# Effects of single changes in a minibinder against an IrrE N-terminal-like domain-containing protein from Weissella

The target was the IrrE N-terminal-like domain-containing protein from Weissella.

Target sequence: MIPNNLEEVEALLDMKIYQAGIQLFEDEWESDDPDVAFRTNDDEYLIIMNTNFKTPYTRVHRKAHEFSHTLYSDIQHGEAYHFSPYLRNKDEVVANHGGIKILTEIIYHEMPLEERDWMKFMDVMNLPIEYESIVQECVRTA

Starting binder sequence, 90 residues: DEEARRRRARFRRMALRNIKKRLKELGIDLDVDGAEDADELLAVVGPWHDRYKEDPSIVPGGYTPEQQRRLELMIKVIDNLKVQQAIDRQ

Co-folded model of the target and the binder:
């Protein structure tokens, strides 16, 4: 059963990020500035979460999305990807799917299929209806 | 390619704007507002950071661990933007 409190899910996500060797920072940037996944010229990966970012998306979803960029978006040296959930280009489609897959694996991987509630996941993560098919797939296959 | 160059430019503008504000909030009262790119910003902030590393007492009362972490992030980002900016100008 998915917890109503996302703190435990986020703690497990943070552990995965650290285990991947990715530096995770929080800072207060301008309210319109999205979160960022950045690859340094020294081949380090950074995730910068903007604690002041005005968005309807939960912090844990946004973080999973940026982590997915570091894993799947082939970020070039000196490049940054921004949290951009509405874009339909290849990299953002992959990051959206990868982020949901990561979160559903954290929540459901040891849960029997009949107990997995994808609608509850949508509600807890405050995800728009456009995410239903991705969420259903990721919950089913976790 | 053009998309990658646009992403680099967007991040560069966003990062420089926020870093200038945070440096001022950390009491680094140098002419950072006059710096128009990463080279100029590092030229101002770099010598200060070198002095700080040698003698942290130039910051009265010191920085908290959180402030120190923010400073380290900002310097790391500035250094990377300088390299990126030089590449993009060639």
């Amino acid at each position: 059963m998915i917890p109503n409190n996302l703190e435990e899910v986020e703690a497990l996500l943070d552990m995965k990020i650290y285990q991947a060797g990715i530096q995770l920072f929080e800072d207060e940037w301008e309210s319109d500035d999205p979160d960022v996944a950045f690859r340094t010229n020294d081949d380090e990966y950074l995730i910068i979460m903007n604690t002041n970012f005005k968005t309807p998306y939960t912090r844990v979803h946004r973080k999973a999305h940026e982590f997915s960029h570091t894993l799947y978006s082939d970020i070039q040296h000196g490049e940054a990807y921004h949290f951009s959930p509405y874009l339909r280009n290849k990299d953002e489609v992959v990051a959206n799917h990868g982020g949901i897959k990561i979160l559903t694996e954290i929540i459901y991987h040891e849960m029997p299929l009949e107990e997995r509630d994808w609608m509850k996941f949508m509600d807890v993560m405050n995800l728009p209806i456009e995410y239903e098919s991705i969420v259903q797939e990721c919950v089913r296959t976790a | 390619d053009e998309e990658a160059r646009r992403r680099r430019a967007r991040f560069r503008r966003m990062a420089l704007r926020n870093i200038k504000k945070r440096l001022k909030e950390l009491g680094i009262d140098l002419d950072v507002d006059g710096a128009e790119d990463a080279d100029e910003l590092l030229a101002v902030v770099g010598p200060w950071h070198d002095r700080y590393k040698e003698d942290p007492s130039i910051v009265p009362g010191g920085y908290t661990p959180e402030q120190q972490r923010r400073l380290e992030l900002m310097i790391k980002v500035i250094d990377n933007l300088k390299v990126q900016q030089a590449i993009d100008r060639q």

Structures and outcomes alike were computed; no binding was measured, so every effect described here is a prediction.

## 1. Gln68→Lys

Changing Gln68 to Lys in helix 3 of the binder was predicted to be neutral relative to the template, here the starting design. Gln68 made no lasting contact with the target, and neither did Lys68. The added positive charge therefore had no modelled partner, which probably explains why so little changed. The template was kept.

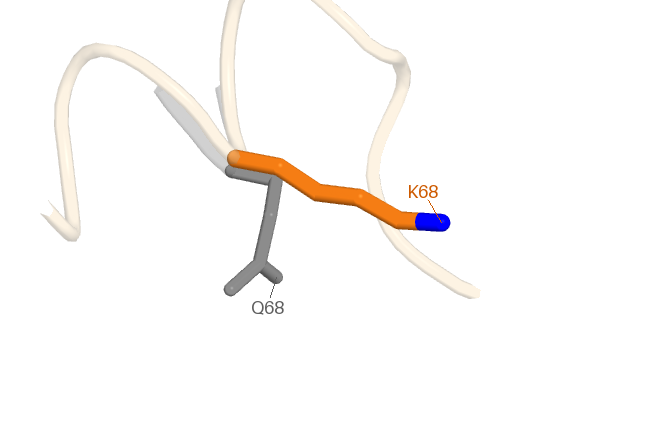
Close-up of Gln68→Lys, with the old side chain in gray and the new one in orange; target residues are blue in these views, but none is close enough to be drawn here. These views use one predicted model apiece and draw its polar contacts as dashes; the text goes by what most predictions agree on, which may be fewer bonds.

## 2. Arg10→Glu

The Arg10→Glu mutant, altered in helix 1, performed on a par with the template in silico. Arg10 had rested against the target's His82, whereas Glu10 had no steady contact. The binder's Arg7 also lost its packing on the target's Tyr81, though it was not itself changed. Even a reversal of charge was tolerated, which suggests that Arg10 contributed little here. The template stayed as it was.

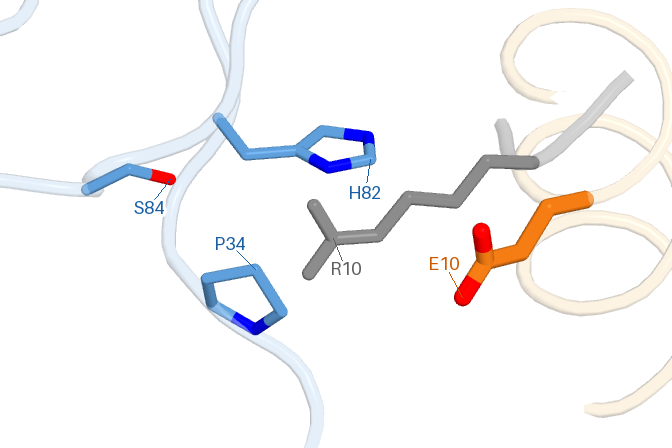
Close-up of Arg10→Glu, with target residues Pro34, His82 and Ser84.

## 3. Met14→His

Replacing Met14 with His in helix 1 was predicted to be severely damaging. In the template, Met14 lay against the target's Trp29, Asp33 and His82. The mutant's complex could not be modelled with confidence, so the contacts of His14 cannot be read. A plausible reason is that the more polar His side chain was a poor substitute for flexible, nonpolar Met beside Trp29. The change was not carried forward.

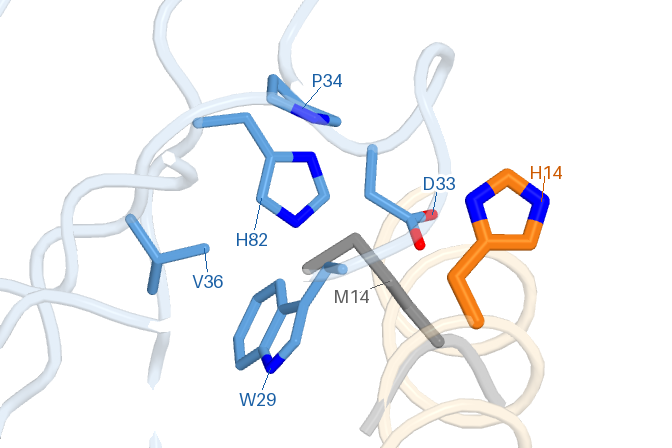
Close-up of Met14→His, with target residues Trp29, Asp33, Pro34, Val36 and His82.

## 4. Arg70→Tyr

Arg70→Tyr, in helix 3, was predicted to be beneficial, and the mutant became the new template. Arg70 had formed a salt bridge with the target's Asp27. Tyr70 kept contact with the same residue through a hydrogen bond and packing, while the binder's Met74 gained packing on the target's Phe25. On helix 1, Arg7 lost its packing on Tyr81 and Arg10 its contact with His82. The aromatic ring may have offset the lost charge, but the contacts do not show clearly why the result was a gain.

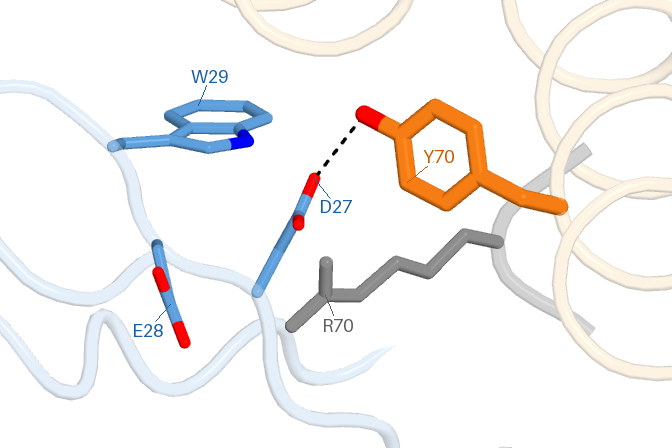
Close-up of Arg70→Tyr, with target residues Asp27, Glu28 and Trp29.

## 5. Lys21→Asp

With Lys21→Asp in helix 1, the mutant underperformed the template by a wide margin in silico. Lys21 had packed on the target's Glu30 and formed a salt bridge with it. No reliable placement was obtained for the mutant, so its new contacts are unknown. The likely problem was charge: Asp21 would put a negative group where a positive one had faced an acidic residue. The template was unchanged.

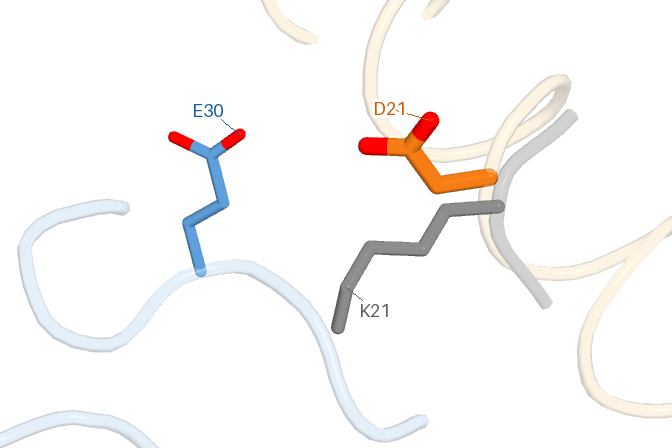
Close-up of Lys21→Asp, with target residue Glu30.

## 6. Ala4→Pro

Ala4→Pro, near the start of helix 1, was predicted to be tolerated, with no meaningful difference from the template. Ala4 had only a marginal contact with the target's Glu79, and Pro4 had no steady one. Proline can disturb the interior of a helix, but this position is close to the chain's beginning, where such a change is often less disruptive. The template was retained.

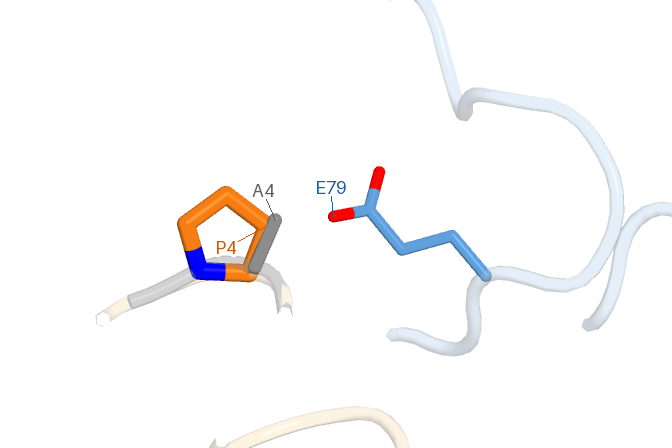
Close-up of Ala4→Pro, with target residue Glu79.

## 7. Arg22→Tyr

The modelled interface deteriorated sharply when Arg22 in helix 1 became Tyr. Arg22 had formed salt bridges with the target's Asp27 and Glu28 and had packed on Glu28; Tyr22 made only slight contact with Asp27. Some neighbors compensated: Arg17 packed on Glu30, and the Lys21 side chain hydrogen-bonded to the backbone of Glu28. Met74, however, lost its packing on Phe25. Loss of positive charge beside two acidic residues is the simplest explanation. The change was dropped.

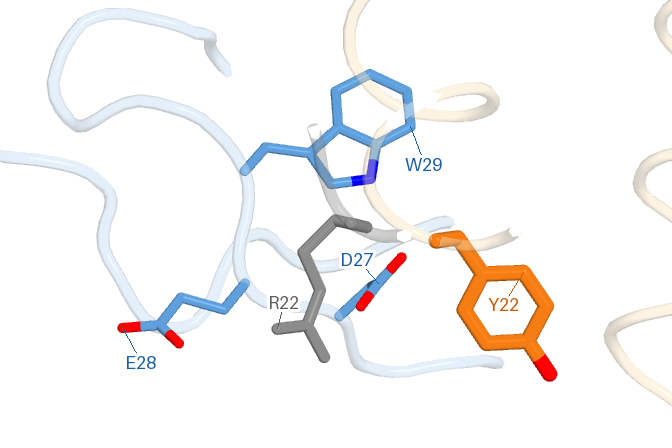
Close-up of Arg22→Tyr, with target residues Asp27, Glu28 and Trp29.

## 8. Asn80→Leu

Asn80→Leu, in helix 3, outperformed the template in silico and was carried forward. Asn80 had packed on the target's Phe38 and Thr40 and exchanged hydrogen bonds with the backbone of Asn41. Leu80 gave up those bonds but kept the packing and added contact with Gly78. Elsewhere, Ala15 gained packing on Trp29, Arg69 on Phe25, and Val77 on Phe38. A nonpolar side chain probably suited the surface beside Phe38 better than a polar one.

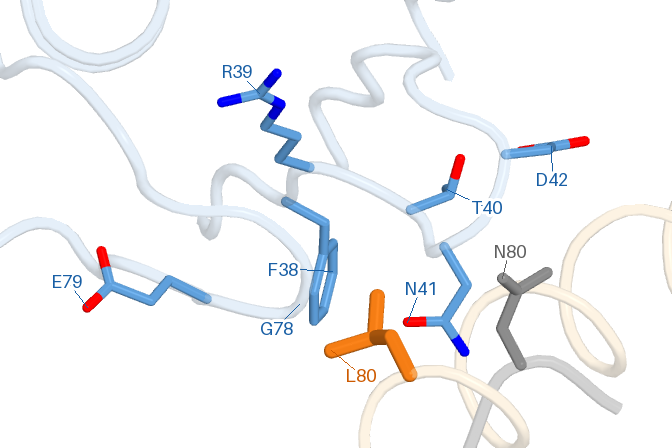
Close-up of Asn80→Leu, with target residues Phe38, Arg39, Thr40, Asn41, Asp42, Gly78 and Glu79.

## 9. Lys76→Tyr

Lys76→Tyr, also in helix 3, was predicted to be deleterious. Lys76 had formed a salt bridge with the target's Glu44; Tyr76 only grazed Glu44 and Gln23. On helix 1, Arg7 and Arg8 both gained salt bridges with Glu79, but Arg69 and Tyr70 lost packing on Phe25, and Val77 lost packing on Phe38. The result is consistent with a need for positive charge opposite Glu44. The template remained in place.

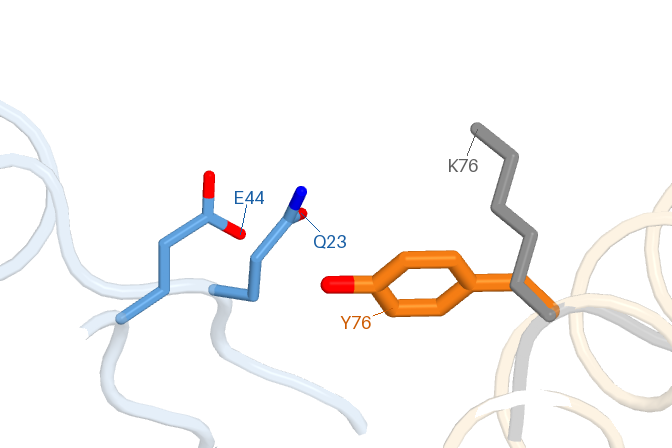
Close-up of Lys76→Tyr, with the old binder laid onto the new pose and target residues Gln23 and Glu44.

## 10. Phe11→Ser

Phe11→Ser in helix 1 was predicted to be highly damaging. Phe11 had packed against four target residues: Val36, Phe38, Ala80 and His82. The model gave no trustworthy position for the mutant, leaving the surroundings of Ser11 unresolved. Ser is small and polar, so it probably could not replace the broad nonpolar surface of the aromatic ring. The template was left alone.

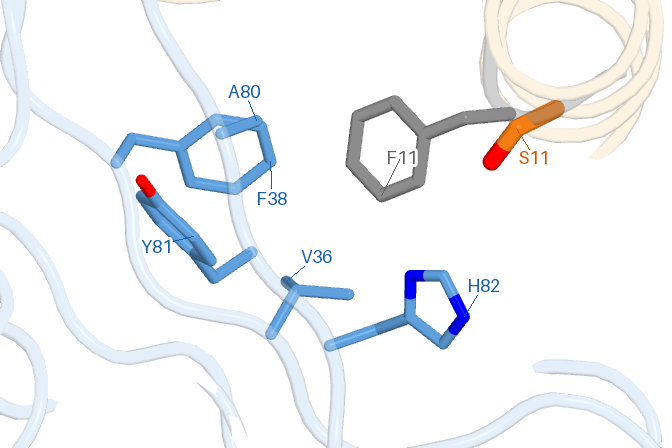
Close-up of Phe11→Ser, with the variant laid onto the earlier design's pose and target residues Val36, Phe38, Ala80, Tyr81 and His82.

## 11. Lys21→Asp, in the newer template

Lys21→Asp was tried again, now alongside Tyr70 and Leu80, and was once more predicted to be strongly deleterious. Lys21 still packed on the target's Glu30 and held its salt bridge, while the mutant again lacked a dependable modelled pose. Because the change failed in both backgrounds, the penalty did not depend on having Asn80 in the binder. Unfavorable charge near Glu30 remains the likely reason. The template did not change.

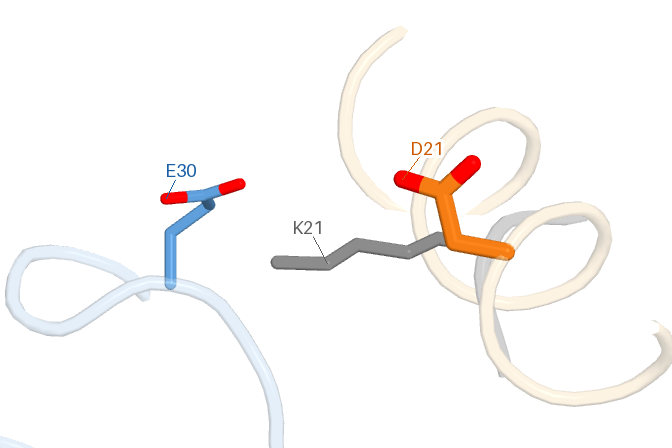
Close-up of Lys21→Asp in the newer template, with target residue Glu30.

## 12. Leu73→Ser

The Leu73→Ser mutant, altered in helix 3, underperformed the template in silico. Both Leu73 and Ser73 packed on the target's Phe25, so the listed contact alone does not explain the decline. Arg69 gained side-chain hydrogen bonds to Gln23 and to the backbone of Leu24, and Met74 packed on Ile48. Against that, Ala15 lost Trp29, Arg22 lost its packing on Glu28, and Asn18 lost its hydrogen bond to the backbone of Glu30. Ser probably offered too little nonpolar surface to Phe25. The change was rejected.

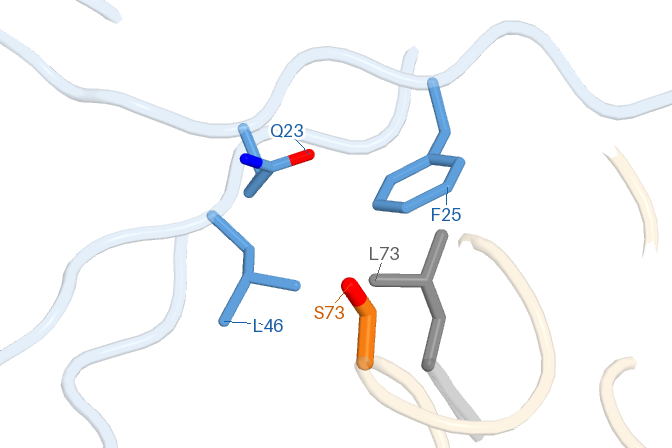
Close-up of Leu73→Ser, with target residues Gln23, Phe25 and Leu46.

## 13. Asn18→Gln

Asn18→Gln, in helix 1, was predicted to be severely deleterious despite its chemical modesty. Asn18 had packed on the target's Trp29 and used its side chain to hydrogen-bond to Asp33 and to the backbone of Glu30. The mutant could not be placed confidently, so the fate of those bonds is unknown. Gln carries the same amide group on a longer side chain, and that extra length may have been hard to accommodate. The template was kept.

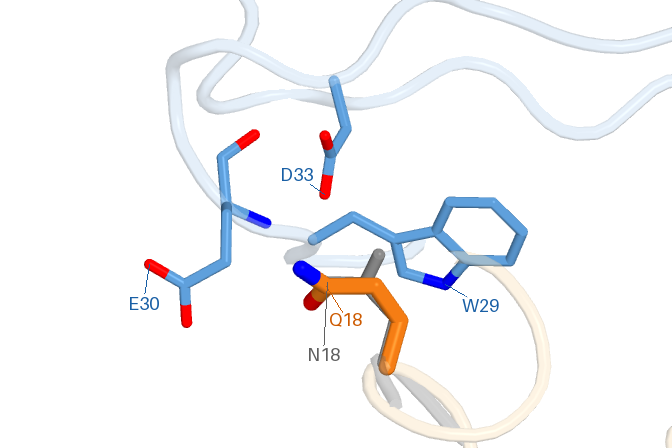
Close-up of Asn18→Gln, with the variant laid onto the earlier design's pose and target residues Trp29, Glu30 and Asp33.

## 14. Arg17→Pro

Arg17→Pro in helix 1 caused a large predicted loss. Arg17 had formed a salt bridge with the target's Asp33; Pro17 packed on Glu30 instead. The binder shifted on the target, Phe11 lost Phe38, and Asn18 lost its hydrogen bonds to Asp33 and the backbone of Glu30. Pro both removes the positive charge and tends to disrupt a helix, and this mutant cannot separate the two effects. It was not adopted.

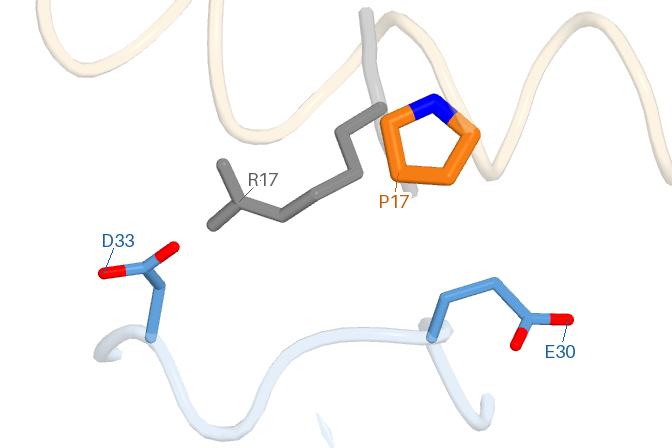
Close-up of Arg17→Pro, with target residues Glu30 and Asp33.

## 15. Tyr70→Lys

Tyr70→Lys, a second change at this helix 3 position, was predicted to be advantageous and set a new template. Tyr70 had packed on the target's Phe25 and Asp27 and hydrogen-bonded to Asp27. Lys70 instead formed a salt bridge with Glu28, and the binder's pose shifted. Arg7 gained a salt bridge with Glu79, packing on Tyr81 and a backbone hydrogen bond to His82. Contacts from Phe11 to Phe38, Ala15 to Trp29 and Asn18 to the Glu30 backbone were lost. The new charge pairing may have helped, but charge alone does not explain position 70, since Tyr had earlier improved on Arg.

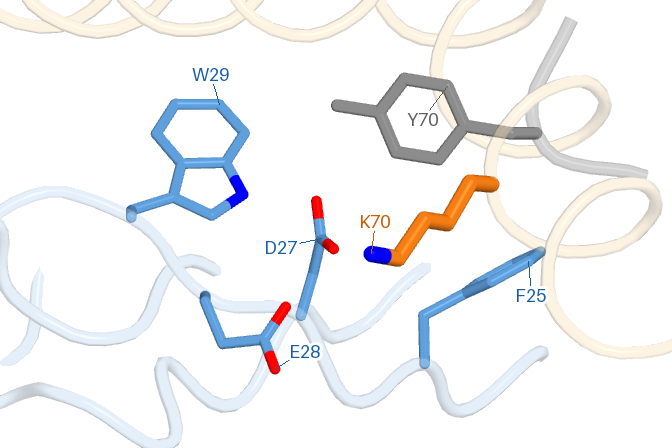
Close-up of Tyr70→Lys, with target residues Phe25, Asp27, Glu28 and Trp29.

## 16. Leu80→Gln

Leu80→Gln in helix 3 made the modelled interface far worse. Leu80 had packed on the target's Phe38 and Gly78. Gln80 kept Phe38, touched Thr40 and hydrogen-bonded to both the side chain and backbone of Asn41, while Phe11 regained Phe38. More hydrogen bonds thus accompanied a poorer result. As with Asn80 earlier, a polar side chain seemed less suited to this site than Leu. The template stood.

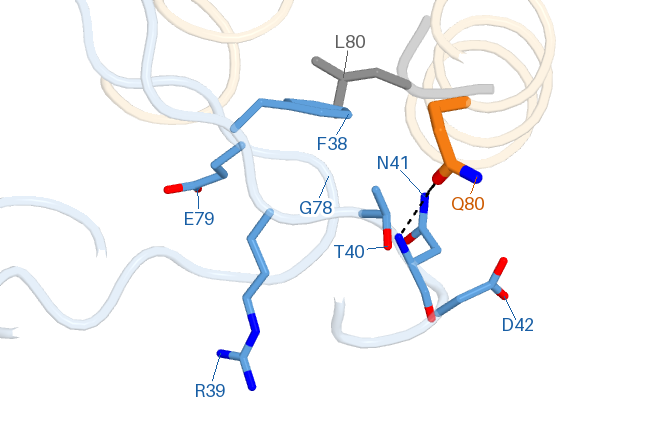
Close-up of Leu80→Gln, with target residues Phe38, Arg39, Thr40, Asn41, Asp42, Gly78 and Glu79.

## 17. Ala15→Leu

Ala15→Leu in helix 1 was predicted to be strongly damaging. Ala15 had made only a faint contact with the target's Trp29, whereas Leu15 packed on both Trp29 and Phe38. Asn18, Arg22 and Leu73 also gained contacts, but the pose shifted and Arg7 lost its interactions with Glu79, Tyr81 and His82. The larger side chain probably did not fit without moving the binder. The change was discarded.

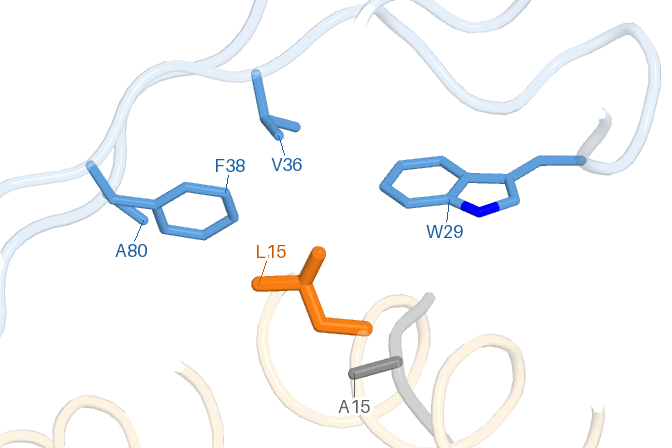
Close-up of Ala15→Leu, with target residues Trp29, Val36, Phe38 and Ala80.

## Final design

The best design was the template from mutant 15, which differed from the start by Arg70→Lys and Asn80→Leu. It was predicted to be far better than the starting design, with a confidently modelled interface.

Final binder sequence: DEEARRRRARFRRMALRNIKKRLKELGIDLDVDGAEDADELLAVVGPWHDRYKEDPSIVPGGYTPEQQRKLELMIKVIDLLKVQQAIDRQ

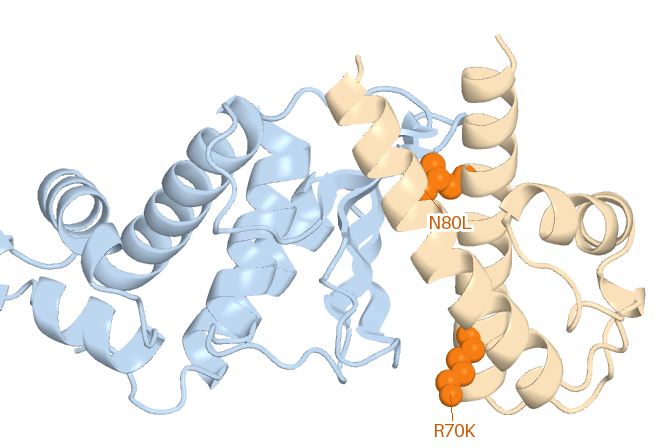
The whole final complex, with the target in pale blue, the binder in pale orange and the side chains that differ from the start shown as orange spheres.

## What this target wants from a binder

The predictions favored two helices that combine nonpolar contacts with well-placed positive charge. On helix 1, Phe11 and Met14 supplied nonpolar surface near Val36, Ala80, His82 and Trp29; Ser11 and His14 were heavily penalized. On helix 3, Leu73 was preferred over Ser near Phe25, and Leu80 over both Asn and Gln near Phe38. At position 80, extra hydrogen bonds did not make up for polarity.

The target's acidic residues favored basic partners: Arg17 for Asp33, Arg22 for Asp27, and Lys76 for Glu44. Support for Arg17 is less clean, because its only replacement was Pro. Lys21 should not become Asp, although its contact with Glu30 was absent from the final model. Lys was the best residue seen at position 70, but it was never compared directly with Arg in the same background.

Size mattered too. The predictions favored small Ala15 over Leu, and Asn18 over the longer Gln. Positions 4, 10 and 68 tolerated the single change tried at each, so they appear to be less critical. The main things to avoid are acidic groups facing the target's acids, polar replacements at the nonpolar contacts, and added bulk that shifts the binder.